Lecture notes: one binder, one target, one replacement after another

The target is the LytR C-terminal domain-containing protein from Ignavibacteria.

Target sequence: MSYNLYSKLLPFNSGNKEIISTNSPTTKIQVEVLNGCGVSGIANRLTDFLREKSFDVVNMGNYRSFEIDNSIVIDRSGKLIYAQVIADSIGLNRSNIIQQINKEYLLDVTIILGNDYSQLVPLKKRS

Starting binder, a minibinder of 83 residues: MVKKEQALEALREFLEFAGAPYSEKDIKRQMDEAYSLKPLNLQPALVFIIFAAADYMSPETLESPENLRKHDEIGERLERENQ

Modelled complex:
């Protein structure tokens, strides 16, 4: 997370200001999106959807393998409701949530996209 | 399904293979927290192991070919043990 601070600061001027322009004092759910299935651009597509829903995607990348069968949502902050909101928003069963809390992260939720990505609500639109 | 003790032993094995100093109390605590929500299936357990290991080594070390291969070997063993 700490090495991602630059990337968080750099992209904020590029396109998501409309979401942030609400000037809300409420903390946005901070999300990391990892590609675990190897489909090019899939993490970007999910990120676009999440940003439209006012979630704060602070990092995108690849998981270390592309062999994840079923997408996983990880509660990183201990605020399990945030992981549940994310799972619901993307149409993932809450049973796919695991907890792995790390207090040093400025991160609420990690999503690892699996080979089931085409079953997730925001990613079904490929026609 | 991976038993908590199997997942903890696998995490310890990976950290020791990588030469990473770790706290037994800390890794046990993390594993207890994860399993209190629900038992982990194979892939969630392997994901948990790699992210837990990230607390104890640099990204460069974690992603080395040797450590990537070791994590894969652990996954193959856990799969066989839970067949």
């Amino acid at each position: 997370m700490s090495y991602n601070l630059y990337s968080k600061l750099l992209p904020f001027n590029s396109g998501n200001k409309e979401i942030i322009s609400t000037n809300s004092p409420t903390t946005k759910i901070q999300v990391e999106v990892l590609n675990g299935c190897g489909v090019s651009g899939i993490a970007n597509r999910l990120t676009d959807f999440l940003r439209e829903k006012s979630f704060d995607v602070v990092n995108m990348g690849n998981y270390r393998s592309f062999e994840i069968d079923n997408s996983i949502v990880i509660d990183r902050s201990g605020k399990l409701i945030y992981a549940q909101v994310i799972a619901d928003s993307i149409g993932l069963n809450r049973s796919n949530i695991i907890q792995q809390i790390n207090k040093e992260y400025l991160l609420d939720v990690t999503i690892i996209l699996g080979n089931d990505y085409s079953q997730l609500v925001p990613l079904k639109k490929r026609s | 399904m991976v038993k908590k003790e199997q997942a903890l032993e696998a995490l310890r094995e990976f950290l020791e293979f990588a030469g990473a100093p770790y706290s037994e109390k800390d890794i046990k605590r993390q594993m207890d927290e994860a399993y209190s929500l629900k038992p982990l299936n194979l892939q969630p357990a392997l994901v948990f192991i790699i992210f837990a290991a990230a607390d104890y080594m640099s990204p460069e070390t974690l992603e080395s070919p040797e450590n990537l291969r070791k994590h894969d070997e652990i996954g193959e063993r856990l799969e066989r043990e839970n067949q």

Every structure and every outcome below is computed, not measured; no experiment has yet checked any of them.

The first incumbent is the starting design itself. The first step makes the replacement V47->W. V47 sits in the binder's helix 3 and packs on the target's Y63, I72 and I112, a mostly nonpolar patch. The binder bearing V47->W is predicted to underperform the incumbent by a wide margin, so the incumbent stays. The model no longer places this region of the complex with confidence, so there are no new contacts to read. A likely reason is size: tryptophan is far bulkier than valine, and a spot that suits a small side chain may have no room for it.

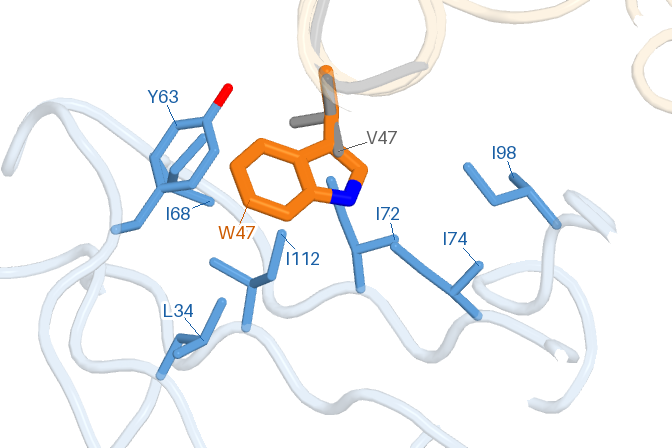
V47->W, with the variant laid onto the earlier design's pose: old side chain gray, new one orange, and target residues, including Y63, I72 and I112, blue. Each close-up shows one of several predicted models, with close polar atoms joined by dashes; only those that persist from model to model count as bonds in the text.

The next step is Q6->E, in helix 1 of the binder. Q6 has no steady contact with the target. Versus the incumbent, the binder with Q6->E is predicted to bind better, and it becomes the new incumbent. E6 has no steady target contact either. The replacement adds a negative charge away from the interface, but the contacts do not explain the gain, and it is best to leave it unexplained.

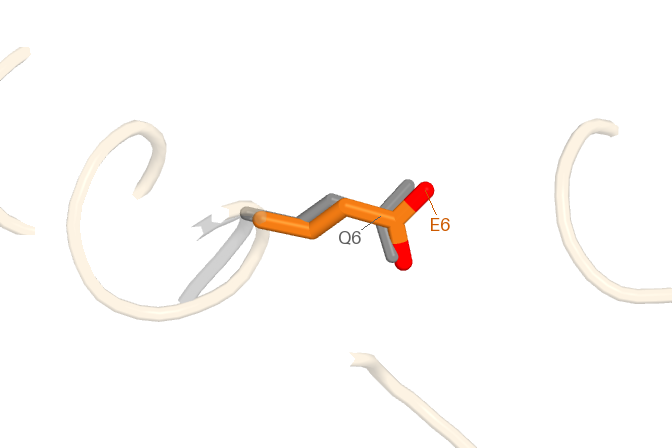
Q6->E, with no target residue close enough to be drawn.

Now Q43->K, in helix 3. The side chain of Q43 hydrogen-bonds to the backbone of the target's E67 and D69, and it also packs on I68 and D69. The Q43->K variant is predicted to be about the same as the incumbent in binding, so the incumbent is kept. K43 holds the hydrogen bond to the backbone of E67 and forms a salt bridge with D69. Nearby, P44 loses its packing on I72 and I98, while Q30 gains a hydrogen bond to Q100. A fair inference is that lysine, long and positively charged, makes up for what glutamine did here.

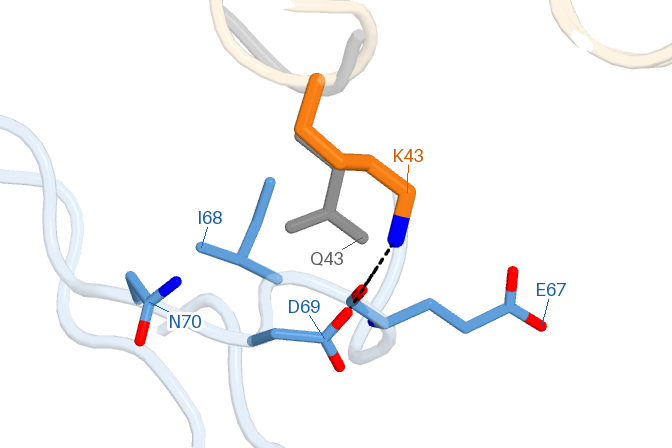
Q43->K beside target residues E67, I68, D69 and N70.

The same position is tried again with Q43->N, which keeps the amide group but shortens the side chain. The residue being replaced is still Q43, with its hydrogen bonds to the backbone of E67 and D69. Adding Q43->N should, by prediction, make binding much weaker, and the incumbent stays. N43 has only a marginal contact with D69 and no hydrogen bond, and P44 again loses I72 and I98. The likely reason is reach: asparagine carries the same chemistry as glutamine on a shorter chain.

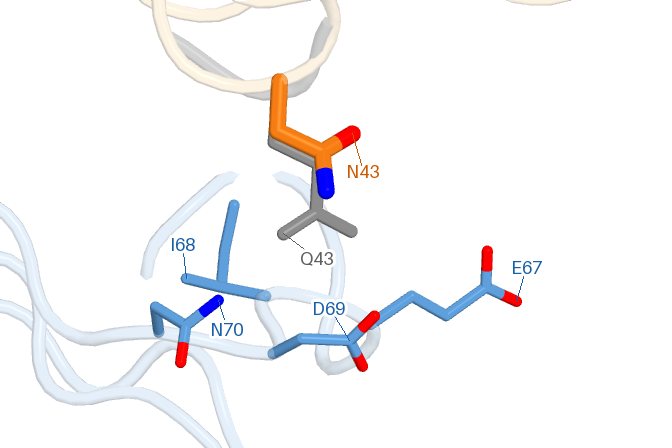
Q43->N beside target residues E67, I68, D69 and N70.

The next step makes two replacements together, A34->Q and Q43->Y. A34, in helix 2, has only a slight contact with the target's Q99; Q43 has the contacts already described. The interaction between the target and this double variant is predicted to suffer badly, and the incumbent is unchanged. Neither new side chain is placed with confidence, so the contacts give no explanation, and the two replacements cannot be told apart.

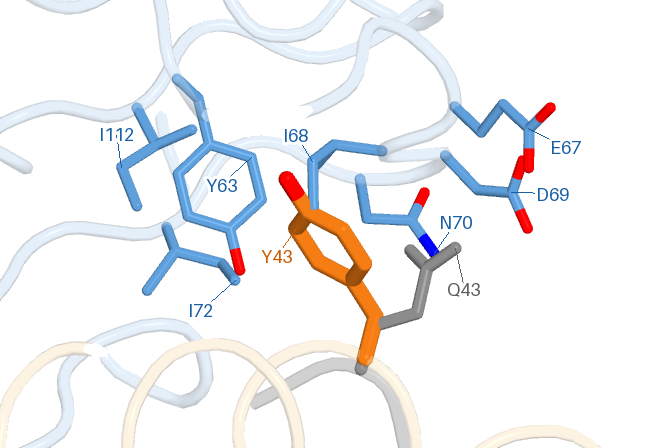
Q43->Y, from the variant laid onto the earlier design's pose, near target residues including Y63, E67, I68 and D69.

Q43->Y returns with a different partner, A52->S. A52 lies in helix 3 and just reaches the target's Q100. Due to Q43->Y and A52->S together, the interaction is predicted to be severely undermined, and the incumbent stays. Y43 packs on D69 but makes no hydrogen bond to the backbone there, and S52 touches Q100 as slightly as A52 did. Since Q43->Y is common to both failing pairs, it is the natural suspect, perhaps because a bulky aromatic ring replaces a flexible polar chain. It has not been tried alone, though, so the suspicion remains just that.

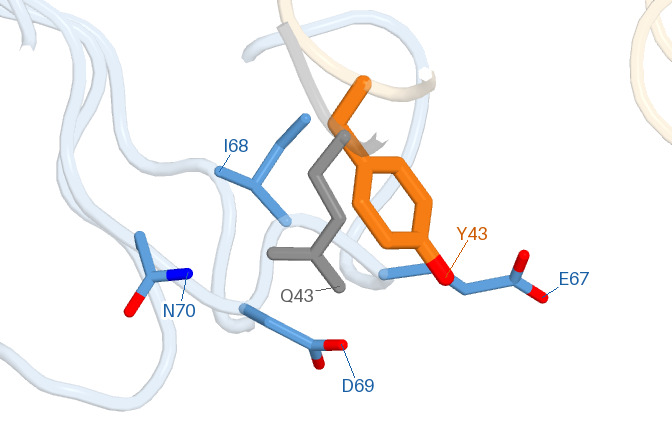
Q43->Y beside target residues E67, I68, D69 and N70.

Next comes F51->Y, again in helix 3. F51 packs on the target's Y63, I74 and I112. The binder bearing F51->Y is predicted to underperform the incumbent, which is therefore kept. Y51 packs on I74, R76 and Q100 instead, giving up Y63 and I112, and I50 also loses its packing on Y63. The two side chains differ by one hydroxyl group, so the likely trouble is added polarity at a place where phenylalanine rests on largely nonpolar neighbors.

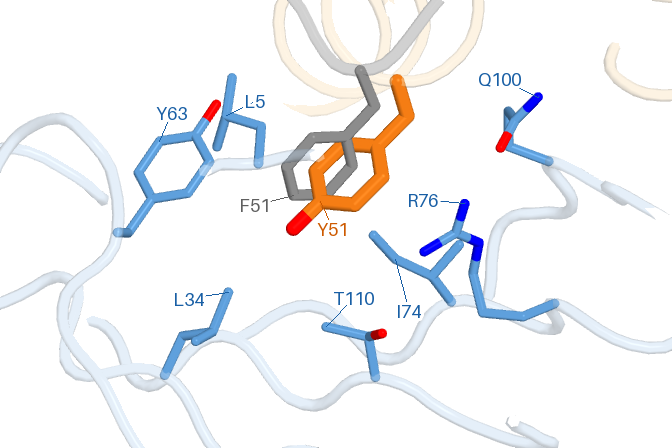
F51->Y near target residues including Y63, I74, R76 and Q100.

The next step pairs P44->Q with F48->I, both in helix 3. P44 packs on the target's I72 and I98. F48 packs on Q100 and makes a hydrogen bond to it through its own backbone. Versus the incumbent, the binder with P44->Q and F48->I is predicted to bind better, and it becomes the new incumbent. The side chain of Q44 hydrogen-bonds to the backbone of S95 while still packing on I98, and I48 packs on I98 and Q100. Q30 gains a hydrogen bond to Q100 as well. A plausible reading is that the pair adds polar contact without giving up the nonpolar contact with I98, but nothing here separates the share of each replacement.

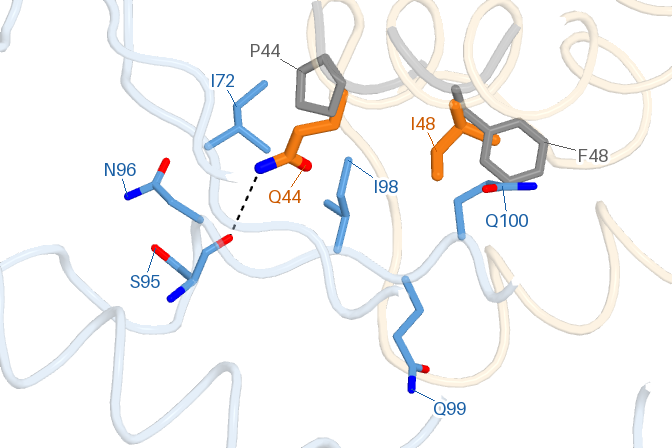
P44->Q and F48->I near target residues including I72, S95, I98 and Q100.

L37->I follows, in the loop before helix 3. L37 packs on the target's L80, I97 and Q99. The L37->I variant is predicted to be about the same as the incumbent in binding, so the incumbent stays. I37 keeps L80 and Q99 but loses I97, while S36 gains a hydrogen bond to Q99. Leucine and isoleucine are similar in size and equally nonpolar, which probably accounts for the small effect.

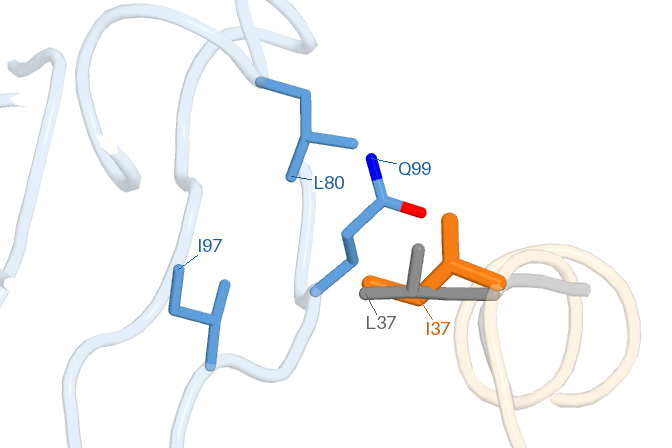
L37->I beside target residues L80, I97 and Q99.

Two replacements come together again: L40->F, in the same loop, and D55->L, in helix 3. L40 packs on the target's I98, and D55 makes a hydrogen bond to N102. Adding L40->F and D55->L should, by prediction, make binding much weaker, and the incumbent stays. F40 still packs on I98, whereas L55 has only slight contact with Q100 and N102. Leucine's side chain cannot form the hydrogen bond, which may be part of the cost, though a contribution from F40 cannot be excluded.

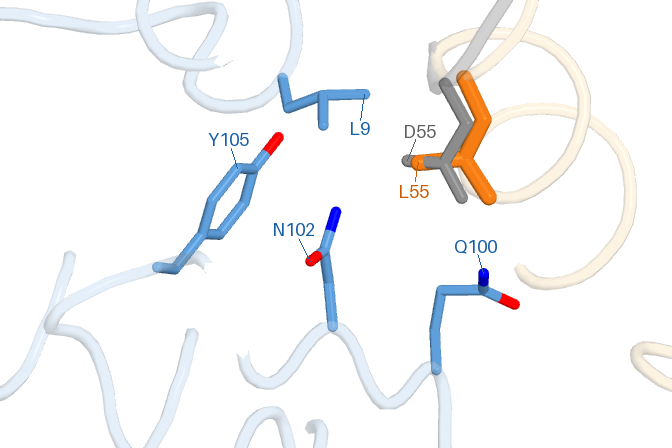
D55->L near target residues including Q100, N102 and Y105.

The next pair is L40->P and I48->S. L40 packs on I98, and I48, which arrived with the current incumbent, packs on I98 and Q100. The interaction between the target and this variant is predicted to suffer greatly, so the incumbent is kept. P40 has no steady target contact, S48 is left with slight ones, and Q30 loses its hydrogen bond to Q100. Both replacements reduce nonpolar contact with I98, a likely cause, but how the loss divides between them is unknown.

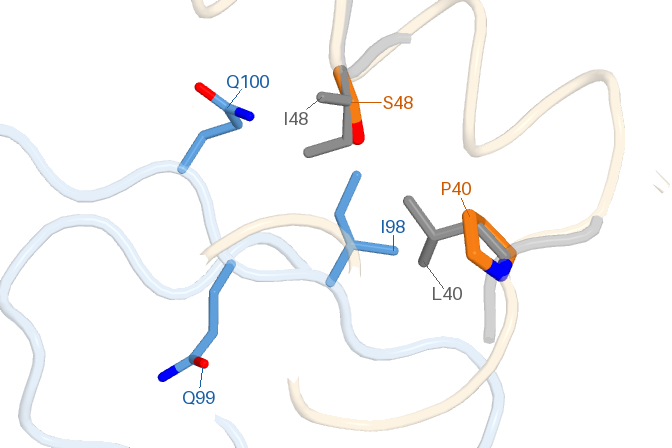
L40->P and I48->S near target residues I98, Q99 and Q100.

Now I50->W, in helix 3. In the incumbent, I50 packs on the target's R64. Due to I50->W, the interaction is predicted to be reinforced, and this variant becomes the new incumbent. W50 packs on both Y63 and R64, and V47 gains packing on Y63. The probable reason is that a large aromatic side chain offers more surface to an aromatic residue and a long, charged one.

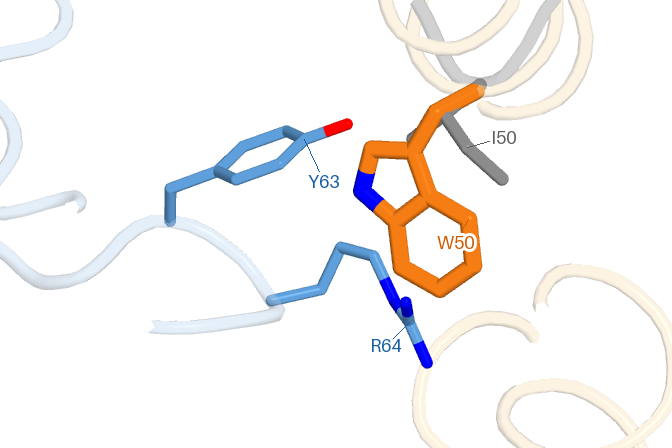
I50->W beside target residues Y63 and R64.

The following step combines L46->F, in helix 3, with D72->V, in helix 5. L46 has a slight contact with Y63, and D72 forms a salt bridge with the target's R64. The binder bearing L46->F and D72->V is predicted to underperform the incumbent by a wide margin, and the incumbent stays. F46 packs on E67, while V72 only grazes R64. Valine has no charge to pair with arginine, so the lost salt bridge probably matters, but the effect of F46 is not isolated.

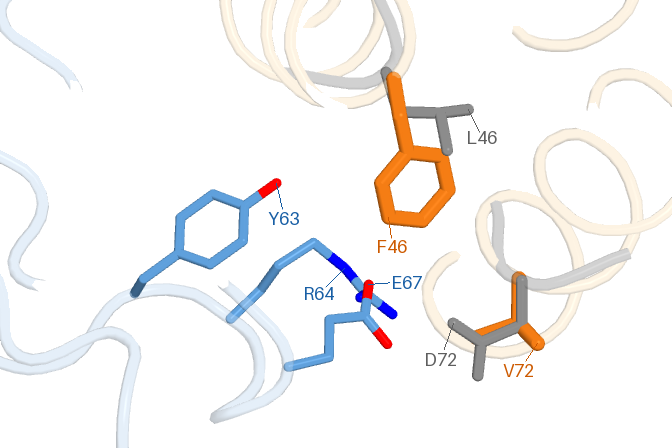
L46->F and D72->V near target residues Y63, R64 and E67.

Position 43 comes up once more with Q43->E. Q43 again hydrogen-bonds to the backbone of E67 and D69 and packs on I68 and D69. Versus the incumbent, the binder with Q43->E is predicted to bind about equally well, so the incumbent is kept. E43 packs on I68 and D69 and hydrogen-bonds to the backbone of D69 and N70, although its negative charge lies close to that of D69. The preserved contacts probably offset the repulsion; glutamate is as long as glutamine.

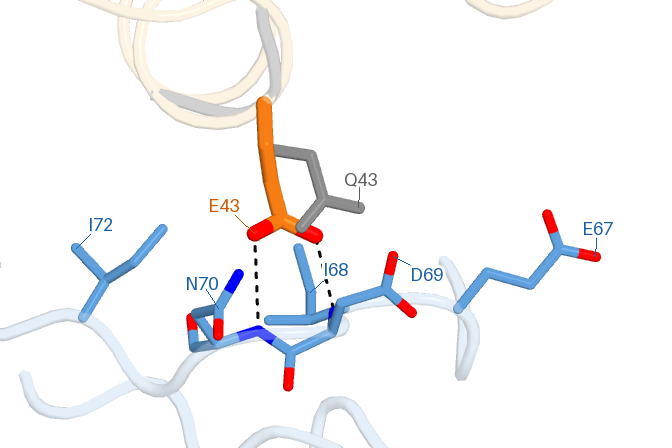
Q43->E near target residues including E67, I68, D69 and N70.

Next is D55->N, in helix 3, where D55 hydrogen-bonds to N102. The D55->N variant is predicted to be about the same as the incumbent in binding, and the incumbent stays. N55 makes the same hydrogen bond to N102. The likely lesson is that this contact depends on a polar side chain of this length, not on its charge.

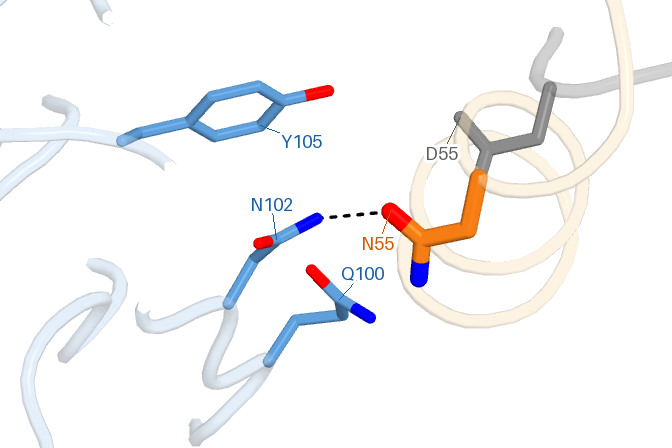
D55->N beside target residues Q100, N102 and Y105.

The next step is W50->V, at the position that gained its tryptophan earlier. W50 packs on Y63 and R64. Adding W50->V should, by prediction, make binding weaker, so the incumbent is kept. V50 packs on R64 alone, and V47 also loses Y63. As with isoleucine at this position, a smaller aliphatic side chain probably covers too little of the target.

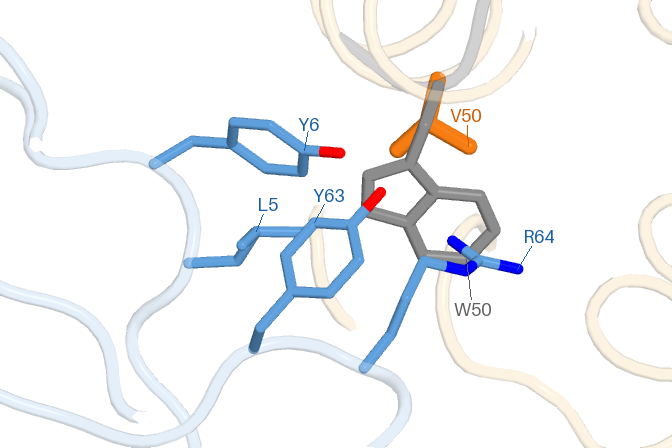
W50->V near target residues including Y63 and R64.

Then comes A34->D, in helix 2, where A34 has its slight contact with Q99. The interaction between the target and the A34->D variant is predicted to suffer, and the incumbent remains. D34 forms a hydrogen bond with I101, backbone to backbone, but Q30 loses its hydrogen bond to Q100. That loss may contribute, since the new charged side chain gains no listed partner of its own.

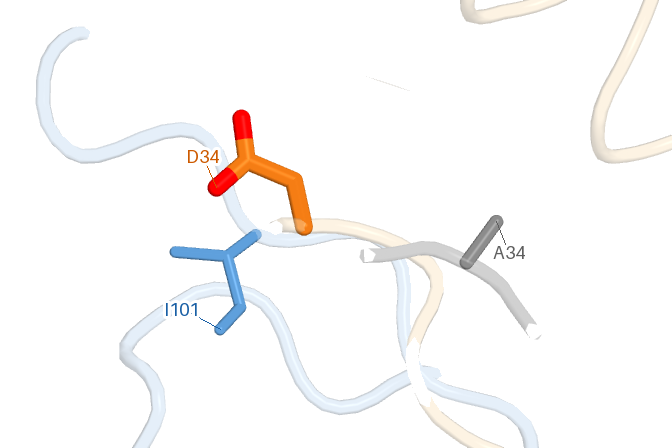
A34->D near target residue I101, with the old binder laid onto the new pose.

The best design overall is therefore the one that I50->W produced. It carries Q6->E, P44->Q, F48->I and I50->W, and its predicted binding is far stronger than that of the start.

Final binder sequence: MVKKEEALEALREFLEFAGAPYSEKDIKRQMDEAYSLKPLNLQQALVIIWFAAADYMSPETLESPENLRKHDEIGERLERENQ

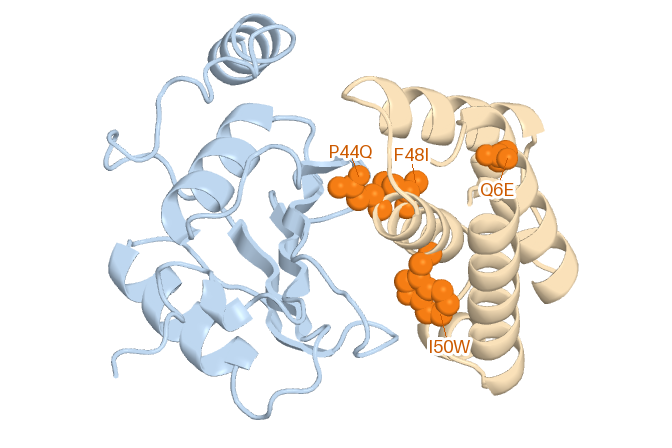
The whole final complex, with the target pale blue, the binder pale orange, and the side chains that differ from the start shown as orange spheres.

What does this target want from a binder? The predictions favor a helix 3 that carries most of the interface. At its center, they favor a small aliphatic residue at 47, where tryptophan fares very badly, and phenylalanine at 51, facing Y63, I74 and I112, where even an added hydroxyl costs something. At 50 they favor tryptophan over isoleucine or valine, to cover Y63 and R64. Position 43 wants a long polar side chain that reaches the backbone around E67 to N70: glutamine, lysine and glutamate fare alike, asparagine is too short, and tyrosine is suspect but never tested alone. Position 55 accepts aspartate or asparagine, each able to hydrogen-bond to N102; leucine there appears only in a failing pair.

Around I98, the favored combination is glutamine at 44 with isoleucine at 48, credited jointly. The loop before helix 3 supplies nonpolar contact: leucine or isoleucine serves at 37, and leucine is the safe choice at 40, though its alternatives were tried only in pairs. In helix 5, an aspartate at 72 can pair with R64, and losing it is a probable but unproven cost. In helix 2, alanine at 34 is preferred to aspartate. The predictions advise against oversized side chains in tight spots, polar groups in the nonpolar center, and side chains too short to reach their partners. The gain from glutamate at 6, far from any target contact, is a reminder that contacts do not explain everything.